# A nanobody interface on shikimate kinase

The target is shikimate kinase from Salinispora arenicola, an enzyme of the pathway that makes aromatic amino acids. The site spans several helices and neighboring loops, and mixes charged side chains with hydrophobic patches.

Target sequence: MAPVCVLVGPPGSGKTTVGQALAELLGVEFRDTDLDVEATAGKPISEIFIDEGEAHFRALEREAVAAQLASATGVLALGGGAVLAEQTRAALVGHTVVYLSVELPDAVRRVGLGAGRPLLAVNPRATLKHLLDQRRPYYAAVATATVVTDGRTPEQLAVEVAALLAA

Starting binder, a 118-residue nanobody: DVQLVESGGGLVQPGGSLRLSCVASGFTVSSYTMGWVRQAPGKGLEWVSEINVEGLKLYADSVKGRFAISRDNAKNTLYLQMNRLKPEDTAVYYCARGEPSGFSYGYAGQGTQVTVSS

This is the structural model for those sequences.
């Protein structure tokens, strides 16, 4: 058993919306490893970070990816940081992996230093671009095909990905 | 409570070196992606480097080959070794802890000033 398509890419690349549209178009299920991790832990990923730390989340993520690659039959989306793990990159060998590439990040999240809560305001556009540029080789290394997402709707992208799978 | 305290900044001549330290409390540095960001006078934040939970190190192109991120788990401390410093490296440097997305940081310290000038 194997997914018909594994979607990878950074946050904001549309993995969920494109994946849902693609699954609907192909008449298959859509699965998302972030949702699987949350279901296993019984809480949102943000709470896993606070309660158990990122290393624990990444262990759950690696397990969810391995389990879904072995059992899923439809469209599988991986969390944005999943491919940074070598174990996950190795597990993707032999699968059909589509990298949803973003040249210009669609969103910049700003977390200001508000009263009484020192939060990092990250992500002027330049900071996000640097992070994306350094991660691109990891997405590219696992991909069997790359689709540029800028300027297109999830439905348009789903049709393009479906055409790639049929070829 | 999560707290990050940066130190080790100062005034240095071009070509010099500094080692920044960031002591963490309320969490274990090896359990999170940790990074360095900086803010030059009159500019926005610029991402500099990060080290993830598996030890993968990433650098902005402007510092690659000159800066080295590391951590000492026994001291719960993150480091940034900065070599061959340039006037363009003048900034307040912040230590930060990553968030789940991998594209943002949820906590940062107060910063330490680095000034590179002759």
């Amino acid at each position: 058993m194997a997914p018909v398509c594994v979607l990878v890419g950074p946050p904001g690349s549309g993995k969920t919306t494109v994946g849902q549209a693609l699954a609907e178009l192909l008449g298959v299920e859509f699965r998302d490893t972030d949702l699987d991790v949350e279901a296993t832990a019984g809480k949102p990923i943000s709470e896993i970070f606070i309660d158990e730390g990122e290393a624990h989340f990444r262990a759950l993520e690696r397990e969810a990816v391995a389990a879904q690659l072995a059992s899923a039959t439809g469209v599988l989306a991986l969390g944005g940081g999943a491919v940074l793990a070598e174990q996950t990159r190795a597990a993707l060998v032999g699968h059909t992996v589509v990298y949803l590439s973003v040249e210009l990040p669609d969103a910049v999240r700003r977390v200001g230093l508000g009263a009484g809560r020192p939060l990092l305001a990250v992500n002027p556009r330049a900071t996000l671009k640097h992070l994306l540029d350094q991660r691109r080789p990891y997405y590219a290394a696992v991909a069997t095909a790359t689709v540029v997402t800028d300027g297109r709707t999830p439905e348009q992208l789903a049709v393009e990905v479906a055409a790639l799978l049929a070829a | 409570d999560v707290q990050l305290v940066e130190s080790g900044g100062g005034l240095v001549q071009p070509g010099g070196s500094l080692r920044l330290s960031c002591v963490a409390s309320g969490f274990t540095v090896s359990s999170y992606t940790m990074g360095w960001v900086r803010q030059a006078p009159g500019k926005g934040l610029e991402w500099v480097s990060e080290i993830n939970v598996e030890g993968l190190k990433l650098y902005a192109d402007s510092v690659k080959g000159r800066f080295a991120i590391s951590r000492d788990n026994a001291k719960n401390t993150l480091y940034l070794q900065m070599n061959r410093l340039k006037p363009e490296d003048t900034a307040v440097y912040y230590c930060a802890r990553g968030e789940p997305s991998g594209f943002s940081y949820g906590y940062a310290g107060q910063g330490t000033q680095v000034t590179v000038s002759s």

Residues are numbered sequentially along each chain, not by an antibody scheme. Every structure and outcome here reflects a computed view of the interface, and none is a laboratory measurement. Each variant is built on the incumbent, the best design so far, and its changes carry forward only if it beats that design.

## The binder loops and the face around target Leu131

The first variant has phenylalanine in place of binder Gly98, which only grazes target Phe49. The change appears to impair predicted binding severely. The new ring rests on target Leu131, but the binder shifts, its Trp47 leaves target Thr127, and its Asp61 and Lys64 lose their hydrogen bonds to target Gln134. There is probably no room for a ring in the original pose.

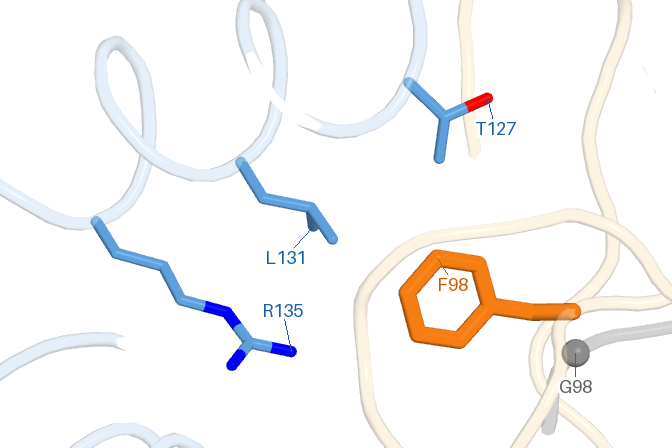
Phenylalanine in place of binder Gly98, with the old residue in gray, the new one in orange, and target Thr127, Leu131 and Arg135 in blue. Here and below, any dashes link polar atoms that lie close in one sampled model; the text follows the consensus of the predictions, so the two can differ.

Histidine goes in place of binder Val53, which lies against target Glu54, Ala55 and Arg58. Following this change, the modelled complex is far less stable. The binder cannot be placed reliably, so there are no new contacts to read. A larger, polar ring may fit poorly against this helix.

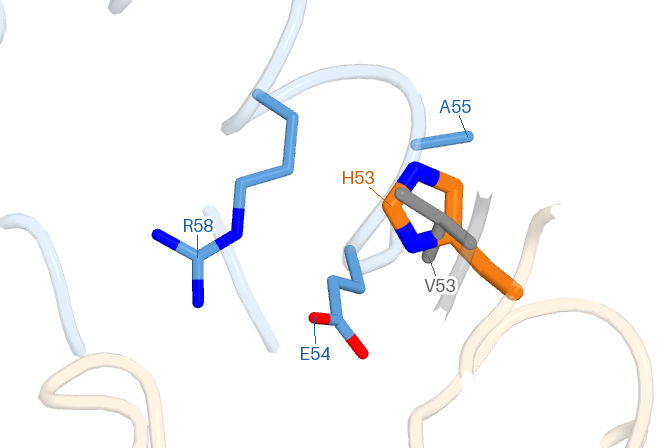
Histidine in place of binder Val53, with target Glu54, Ala55 and Arg58.

The next variant has asparagine in place of binder Thr33, which hydrogen-bonds to target Glu54, and phenylalanine in place of binder Ser104, which brushes target Arg109. The computed result is weaker binding. Asn33 keeps the hydrogen bonds and Phe104 reaches target Leu128, but the pose moves and contacts with target Ala85, Thr127 and Gln134 are lost as others form. The bulky ring may be responsible, though neither change is tested alone.

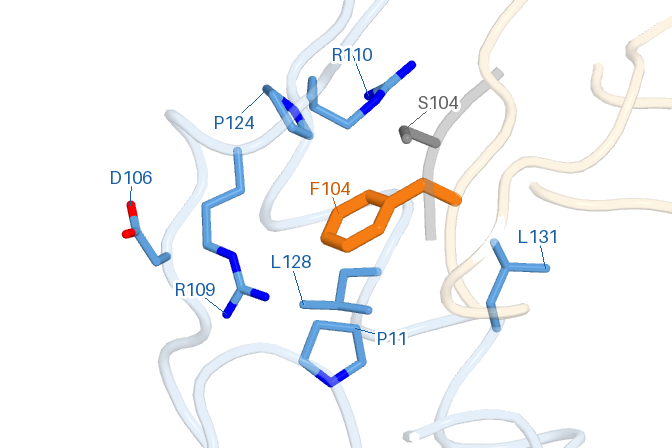
Phenylalanine in place of binder Ser104, with target residues including Pro11, Arg109, Leu128 and Leu131.

## The surface from target Arg62 to Tyr138

Isoleucine goes in place of binder Leu56, which nestles against target Leu84 and Tyr138. Taken on its own, the change appears to disfavor binding in the model. Ile56 hardly reaches either partner. The two side chains are equal in size, so the likely cause is shape, since isoleucine branches closer to the backbone.

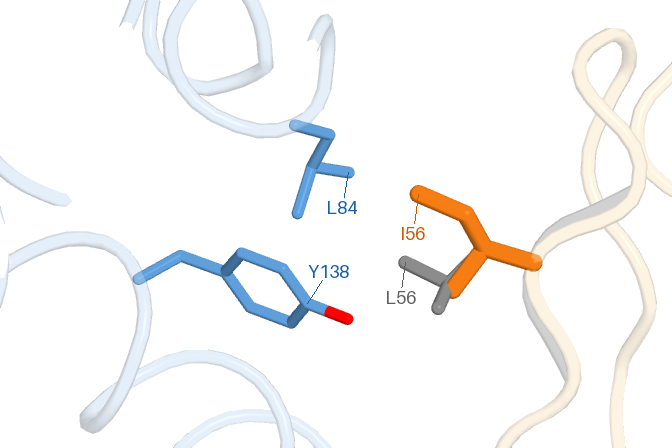
Isoleucine in place of binder Leu56, with target Leu84 and Tyr138.

Binder Glu50 forms a salt bridge with target Arg135. Arginine in its place appears to impair predicted binding. Arg50 leans on target Leu131, the bridge is gone, and the shifted binder gives up contacts with target Thr127 and Gln134. A positive charge probably sits poorly beside the target's arginine.

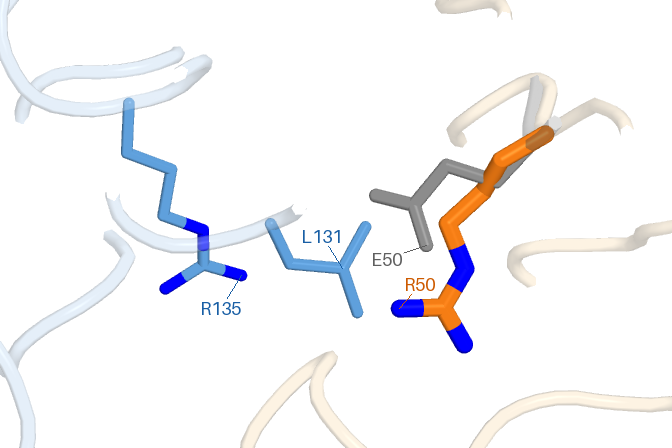
Arginine in place of binder Glu50, with target Leu131 and Arg135.

Aspartate goes in place of the binder's own Glu54, which makes a salt bridge with target Arg62 and touches target Ala85. Following this change, the modelled complex is about equally stable, and the incumbent stays. The pose shifts, and the shorter acid only skims both partners. A close salt bridge thus seems dispensable, perhaps because a nearby negative charge is enough.

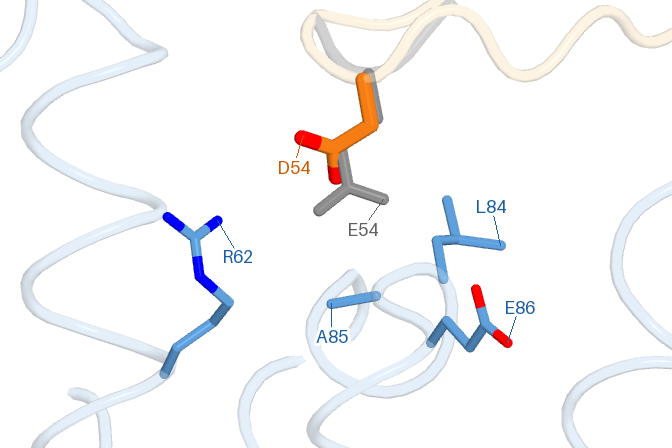
Aspartate in place of binder Glu54, with target Arg62, Leu84, Ala85 and Glu86.

Leucine goes in place of the same binder Glu54, again starting from its contacts with target Arg62 and Ala85. Computed binding is weaker. Leu54 still meets the alanine but cannot pair with the arginine. Read alongside the aspartate result, this suggests that the position prefers an acidic, or at least polar, side chain.

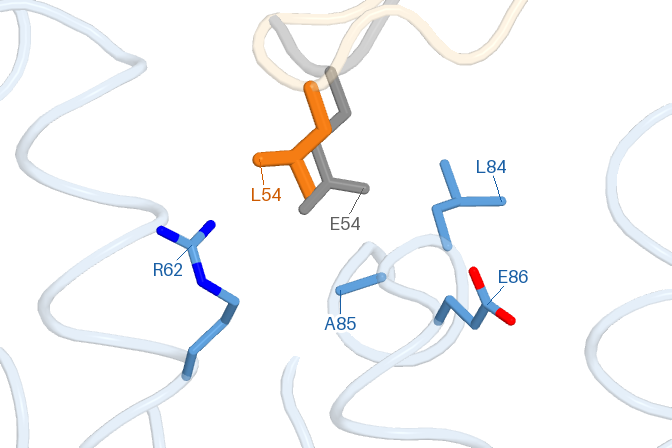
Leucine in place of binder Glu54, with target Arg62, Leu84, Ala85 and Glu86.

## The edges near target Leu119 and Ala55

Glycine goes in place of binder Tyr107, which has no consistent contact with the target. By itself, this change is predicted to disfavor binding. Gly107 comes just within reach of target Leu119, and the contacts do not explain the loss. The tyrosine may help shape its own loop, which glycine would loosen.

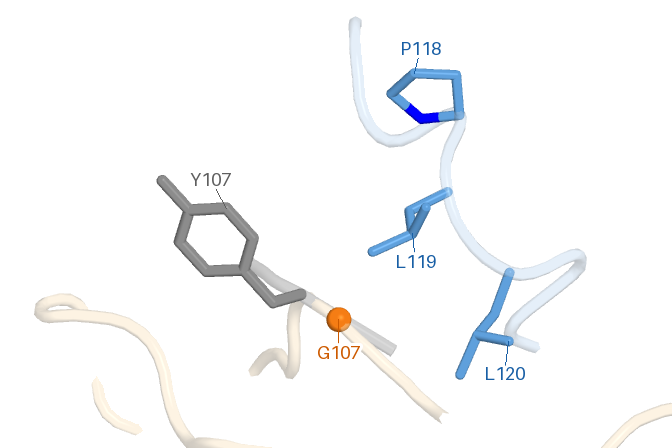
Glycine in place of binder Tyr107, with target Pro118, Leu119 and Leu120.

Binder Ser31 makes backbone-to-backbone hydrogen bonds with target Glu54 and Ala55. Asparagine in its place appears to improve predicted binding, and this variant becomes the incumbent. Asn31 keeps those bonds and also settles against Ala55. The longer side chain probably adds contact without disturbing the backbone pairing.

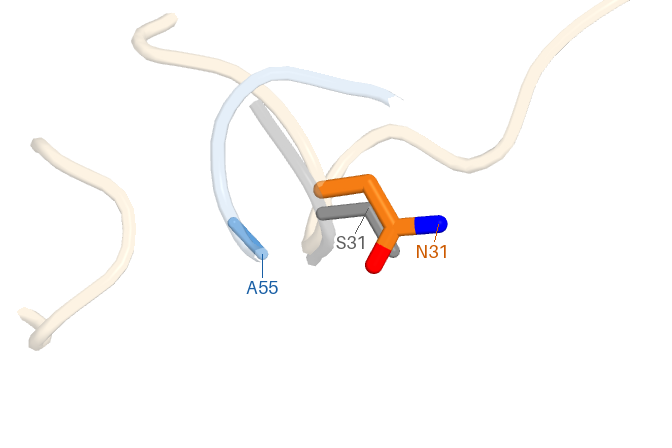
Asparagine in place of binder Ser31, with target Ala55.

## The third binder loop, between target Phe49 and Arg135

Leucine goes in place of binder Val53, which sits on target Glu54, Ala55 and Arg58, and glutamine in place of binder Gly102, whose backbone hydrogen-bonds to target Arg135. Following these changes, the modelled complex is much less stable. Both positions keep their partners, and Gln102 adds contact with target Gly80 and a hydrogen bond to the backbone of target Gly81. Elsewhere, binder Tyr32 and Pro100 lose their packing against target Phe49 and Ile45, respectively. Extra bulk at either changed position may pry that patch apart.

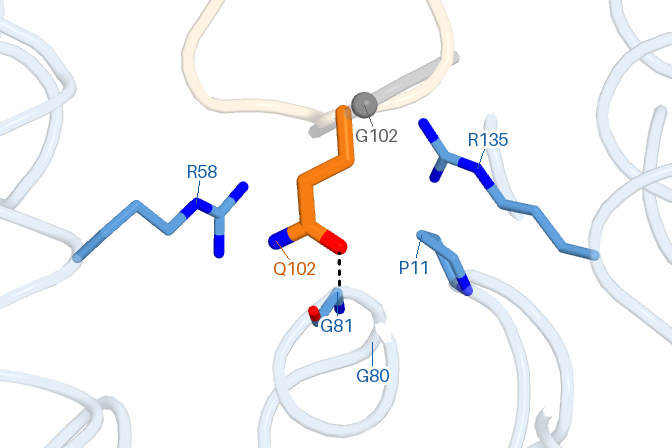
Glutamine in place of binder Gly102, with target Pro11, Arg58, Gly80, Gly81 and Arg135.

Isoleucine goes in place of binder Glu99, which grazes target Phe49, and serine in place of binder Pro100, which rests on target Ile45 and Phe49. Computed binding is essentially unaltered, so neither change is kept. Both new residues make only glancing contact with Phe49. Binder Ser101 gains contact with target Phe57, while binder Gly102 loses its bond to target Arg135. The gains and losses may roughly cancel.

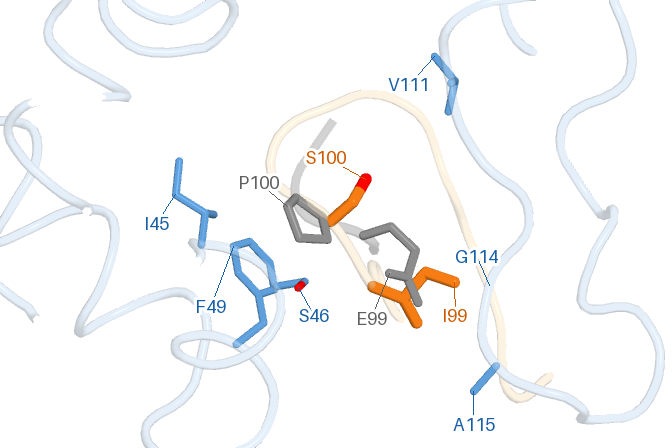
Isoleucine and serine in place of binder Glu99 and Pro100, with target residues including Ile45, Ser46 and Phe49.

Leucine goes in place of binder Phe103, which is surrounded by target Pro10, Pro11, Leu128, Leu131, Leu132 and Arg135. Taken on its own, the change appears to favor binding in the model, and it joins Asn31 in the incumbent. Leu103 keeps only Pro11 and Leu128 as partners, while binder Pro100 trades target Ile45 for Ser46. The contacts alone do not explain the gain, but a smaller hydrophobic side chain may let the loop sit with less strain.

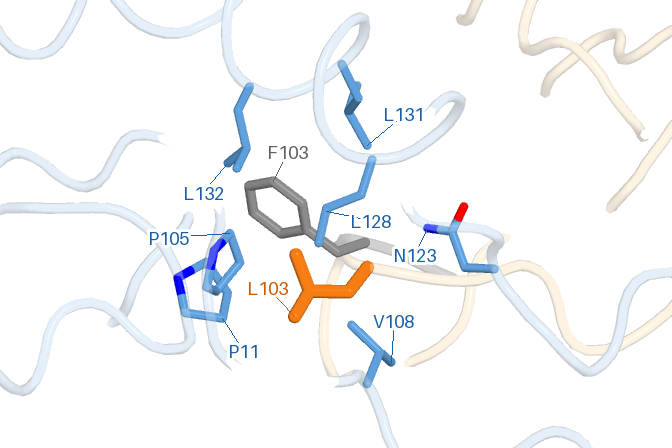
Leucine in place of binder Phe103, with target residues including Pro11, Leu128, Leu131 and Leu132.

## The target helix carrying Gln134, Arg135 and Tyr138

Lysine goes in place of binder Leu56, which contacts target Leu84 and Tyr138, and serine in place of binder Tyr59, which now only brushes target Gln134. The pair appears to impair predicted binding greatly. Lys56 hydrogen-bonds to Tyr138 but loses the hydrophobic packing, and Ser59 has no lasting partner. The binder shifts, and its Asn31 and Val53 no longer pack against target Ala55. Losing the leucine's fit would agree with the isoleucine result, although Ser59 may contribute too.

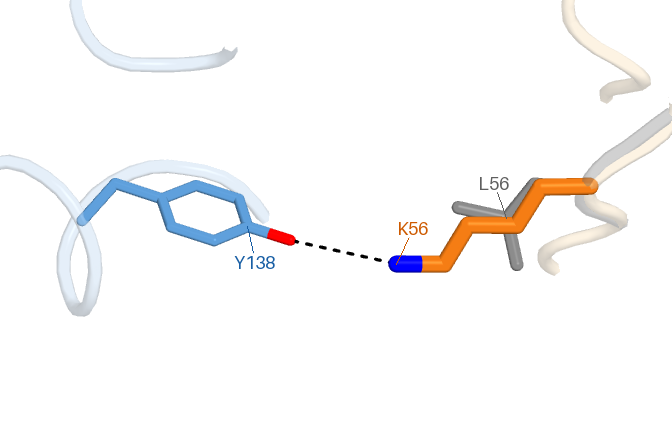
Lysine in place of binder Leu56, with target Tyr138 and the old binder overlaid on the new pose.

Valine goes in place of binder Glu50, the salt-bridge partner of target Arg135. Following this change, the predicted complex is far less stable. Val50 finds no regular contact, the pose moves, and binder Trp47 leaves target Gln134. Since both a neutral and a positive replacement do worse than glutamate, the charge pair itself probably matters.

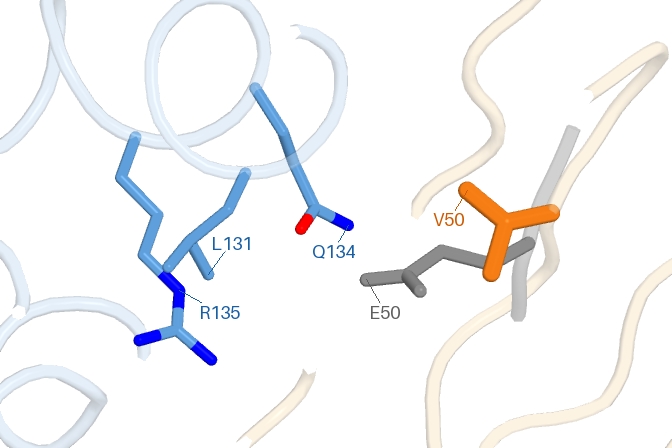
Valine in place of binder Glu50, with target Leu131, Gln134 and Arg135.

## The target helices from Ser46 to Arg62

Serine returns in place of binder Asn31, which bonds to the backbone of target Glu54 and Ala55 and lies against the latter. The computation gives weaker binding, so Asn31 stays. Ser31 retains the backbone bonds and loses the packing, which supports the inference that this small contact is useful, with Leu103 present as well.

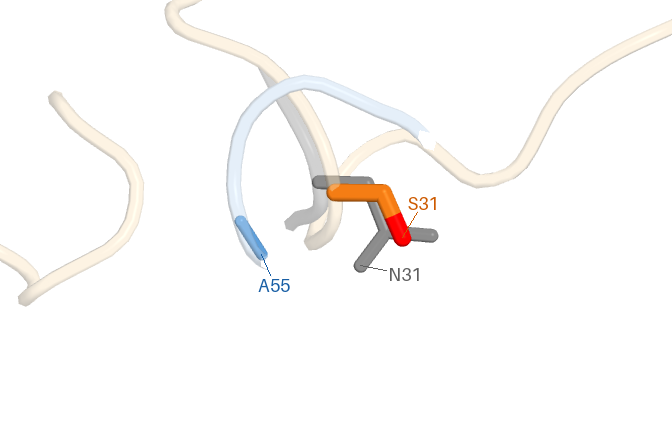
Serine in place of binder Asn31, with target Ala55.

Isoleucine goes in place of binder Glu54, the partner of target Arg62 and Ala85, and glutamine in place of binder Gly106, which skims target Gly112. Taken together, the changes appear to disfavor modelled binding strongly. No trustworthy arrangement of the complex emerges. Removing the acid plausibly contributes, as with leucine there, but a side chain at position 106 could also distort its loop.

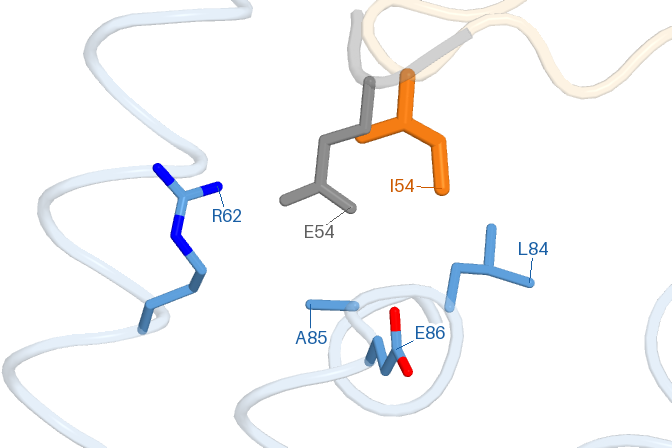
Isoleucine in place of binder Glu54, with target Arg62, Leu84, Ala85 and Glu86.

Alanine goes in place of binder Pro100, which lies on target Ser46 and Phe49, and threonine in place of binder Ser104, which now grazes target Val111. The pair appears to improve predicted binding, and both changes enter the incumbent. Ala100 keeps the proline's partners, Thr104 makes no persistent contact, and binder Leu45 gains contact with target Val122. The local contacts offer little explanation. The loop may settle more comfortably, but neither change can be credited alone.

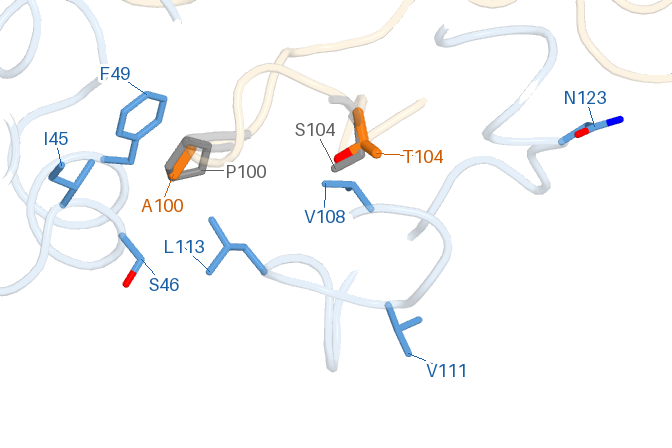
Alanine and threonine in place of binder Pro100 and Ser104, with target residues including Ser46, Phe49 and Val111.

Arginine goes in place of binder Tyr32, which hydrogen-bonds to the backbone of target Phe49 and lies across target Phe49, Gly53 and Glu54. With it comes valine in place of binder Glu54, the partner of target Arg62 and Ala85. Following these changes, the modelled complex is much less stable. The binder's position is too uncertain to assign contacts. Loss of the aromatic ring, the acid or both could be the cause.

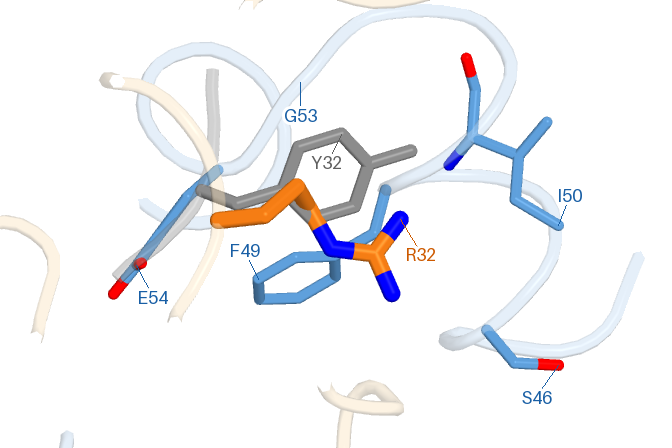
Arginine in place of binder Tyr32, with target Ser46, Phe49, Ile50, Gly53 and Glu54.

## The whole interface

The best design has asparagine in place of Ser31, alanine in place of Pro100, leucine in place of Phe103 and threonine in place of Ser104. Its predicted binding is far better than that of the starting nanobody, and its interface is modelled with confidence.

Final sequence: DVQLVESGGGLVQPGGSLRLSCVASGFTVSNYTMGWVRQAPGKGLEWVSEINVEGLKLYADSVKGRFAISRDNAKNTLYLQMNRLKPEDTAVYYCARGEASGLTYGYAGQGTQVTVSS

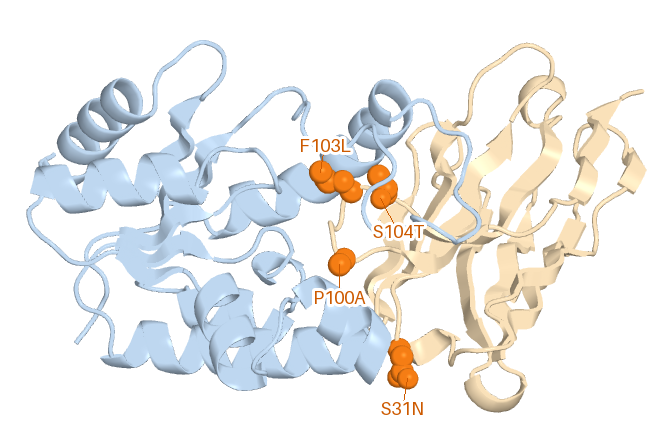
The final complex, with the target in pale blue, the binder in pale orange and the side chains that differ from the start as orange spheres.

The predictions favor a binder that meets two target arginines with acids. Binder Glu50 pairs with target Arg135, while position 54 accepts glutamate or aspartate near target Arg62. They also favor well-fitted aliphatic side chains: binder Val53 against target Ala55 and Arg58, Leu56 against target Leu84 and Tyr138, and Leu103 against target Pro11 and Leu128.

Binder Asn31, Tyr32 and Thr33 hold target Phe49, Glu54 and Ala55 through hydrogen bonds and packing. On the binder's framework, Trp47, Leu58, Asp61 and Lys64 meet the target helix around Gln134, although no variant tests them. Binder Ala100 and Thr104 are favored as a pair, and Tyr107, which bonds to target Arg117 in the final model, is worth keeping.

The predictions argue against removing either acid, putting a ring at binder position 53 or 98, or replacing Leu56. They do not reward extra contacts as such: a larger side chain that finds new partners but displaces established ones tends to fare worse.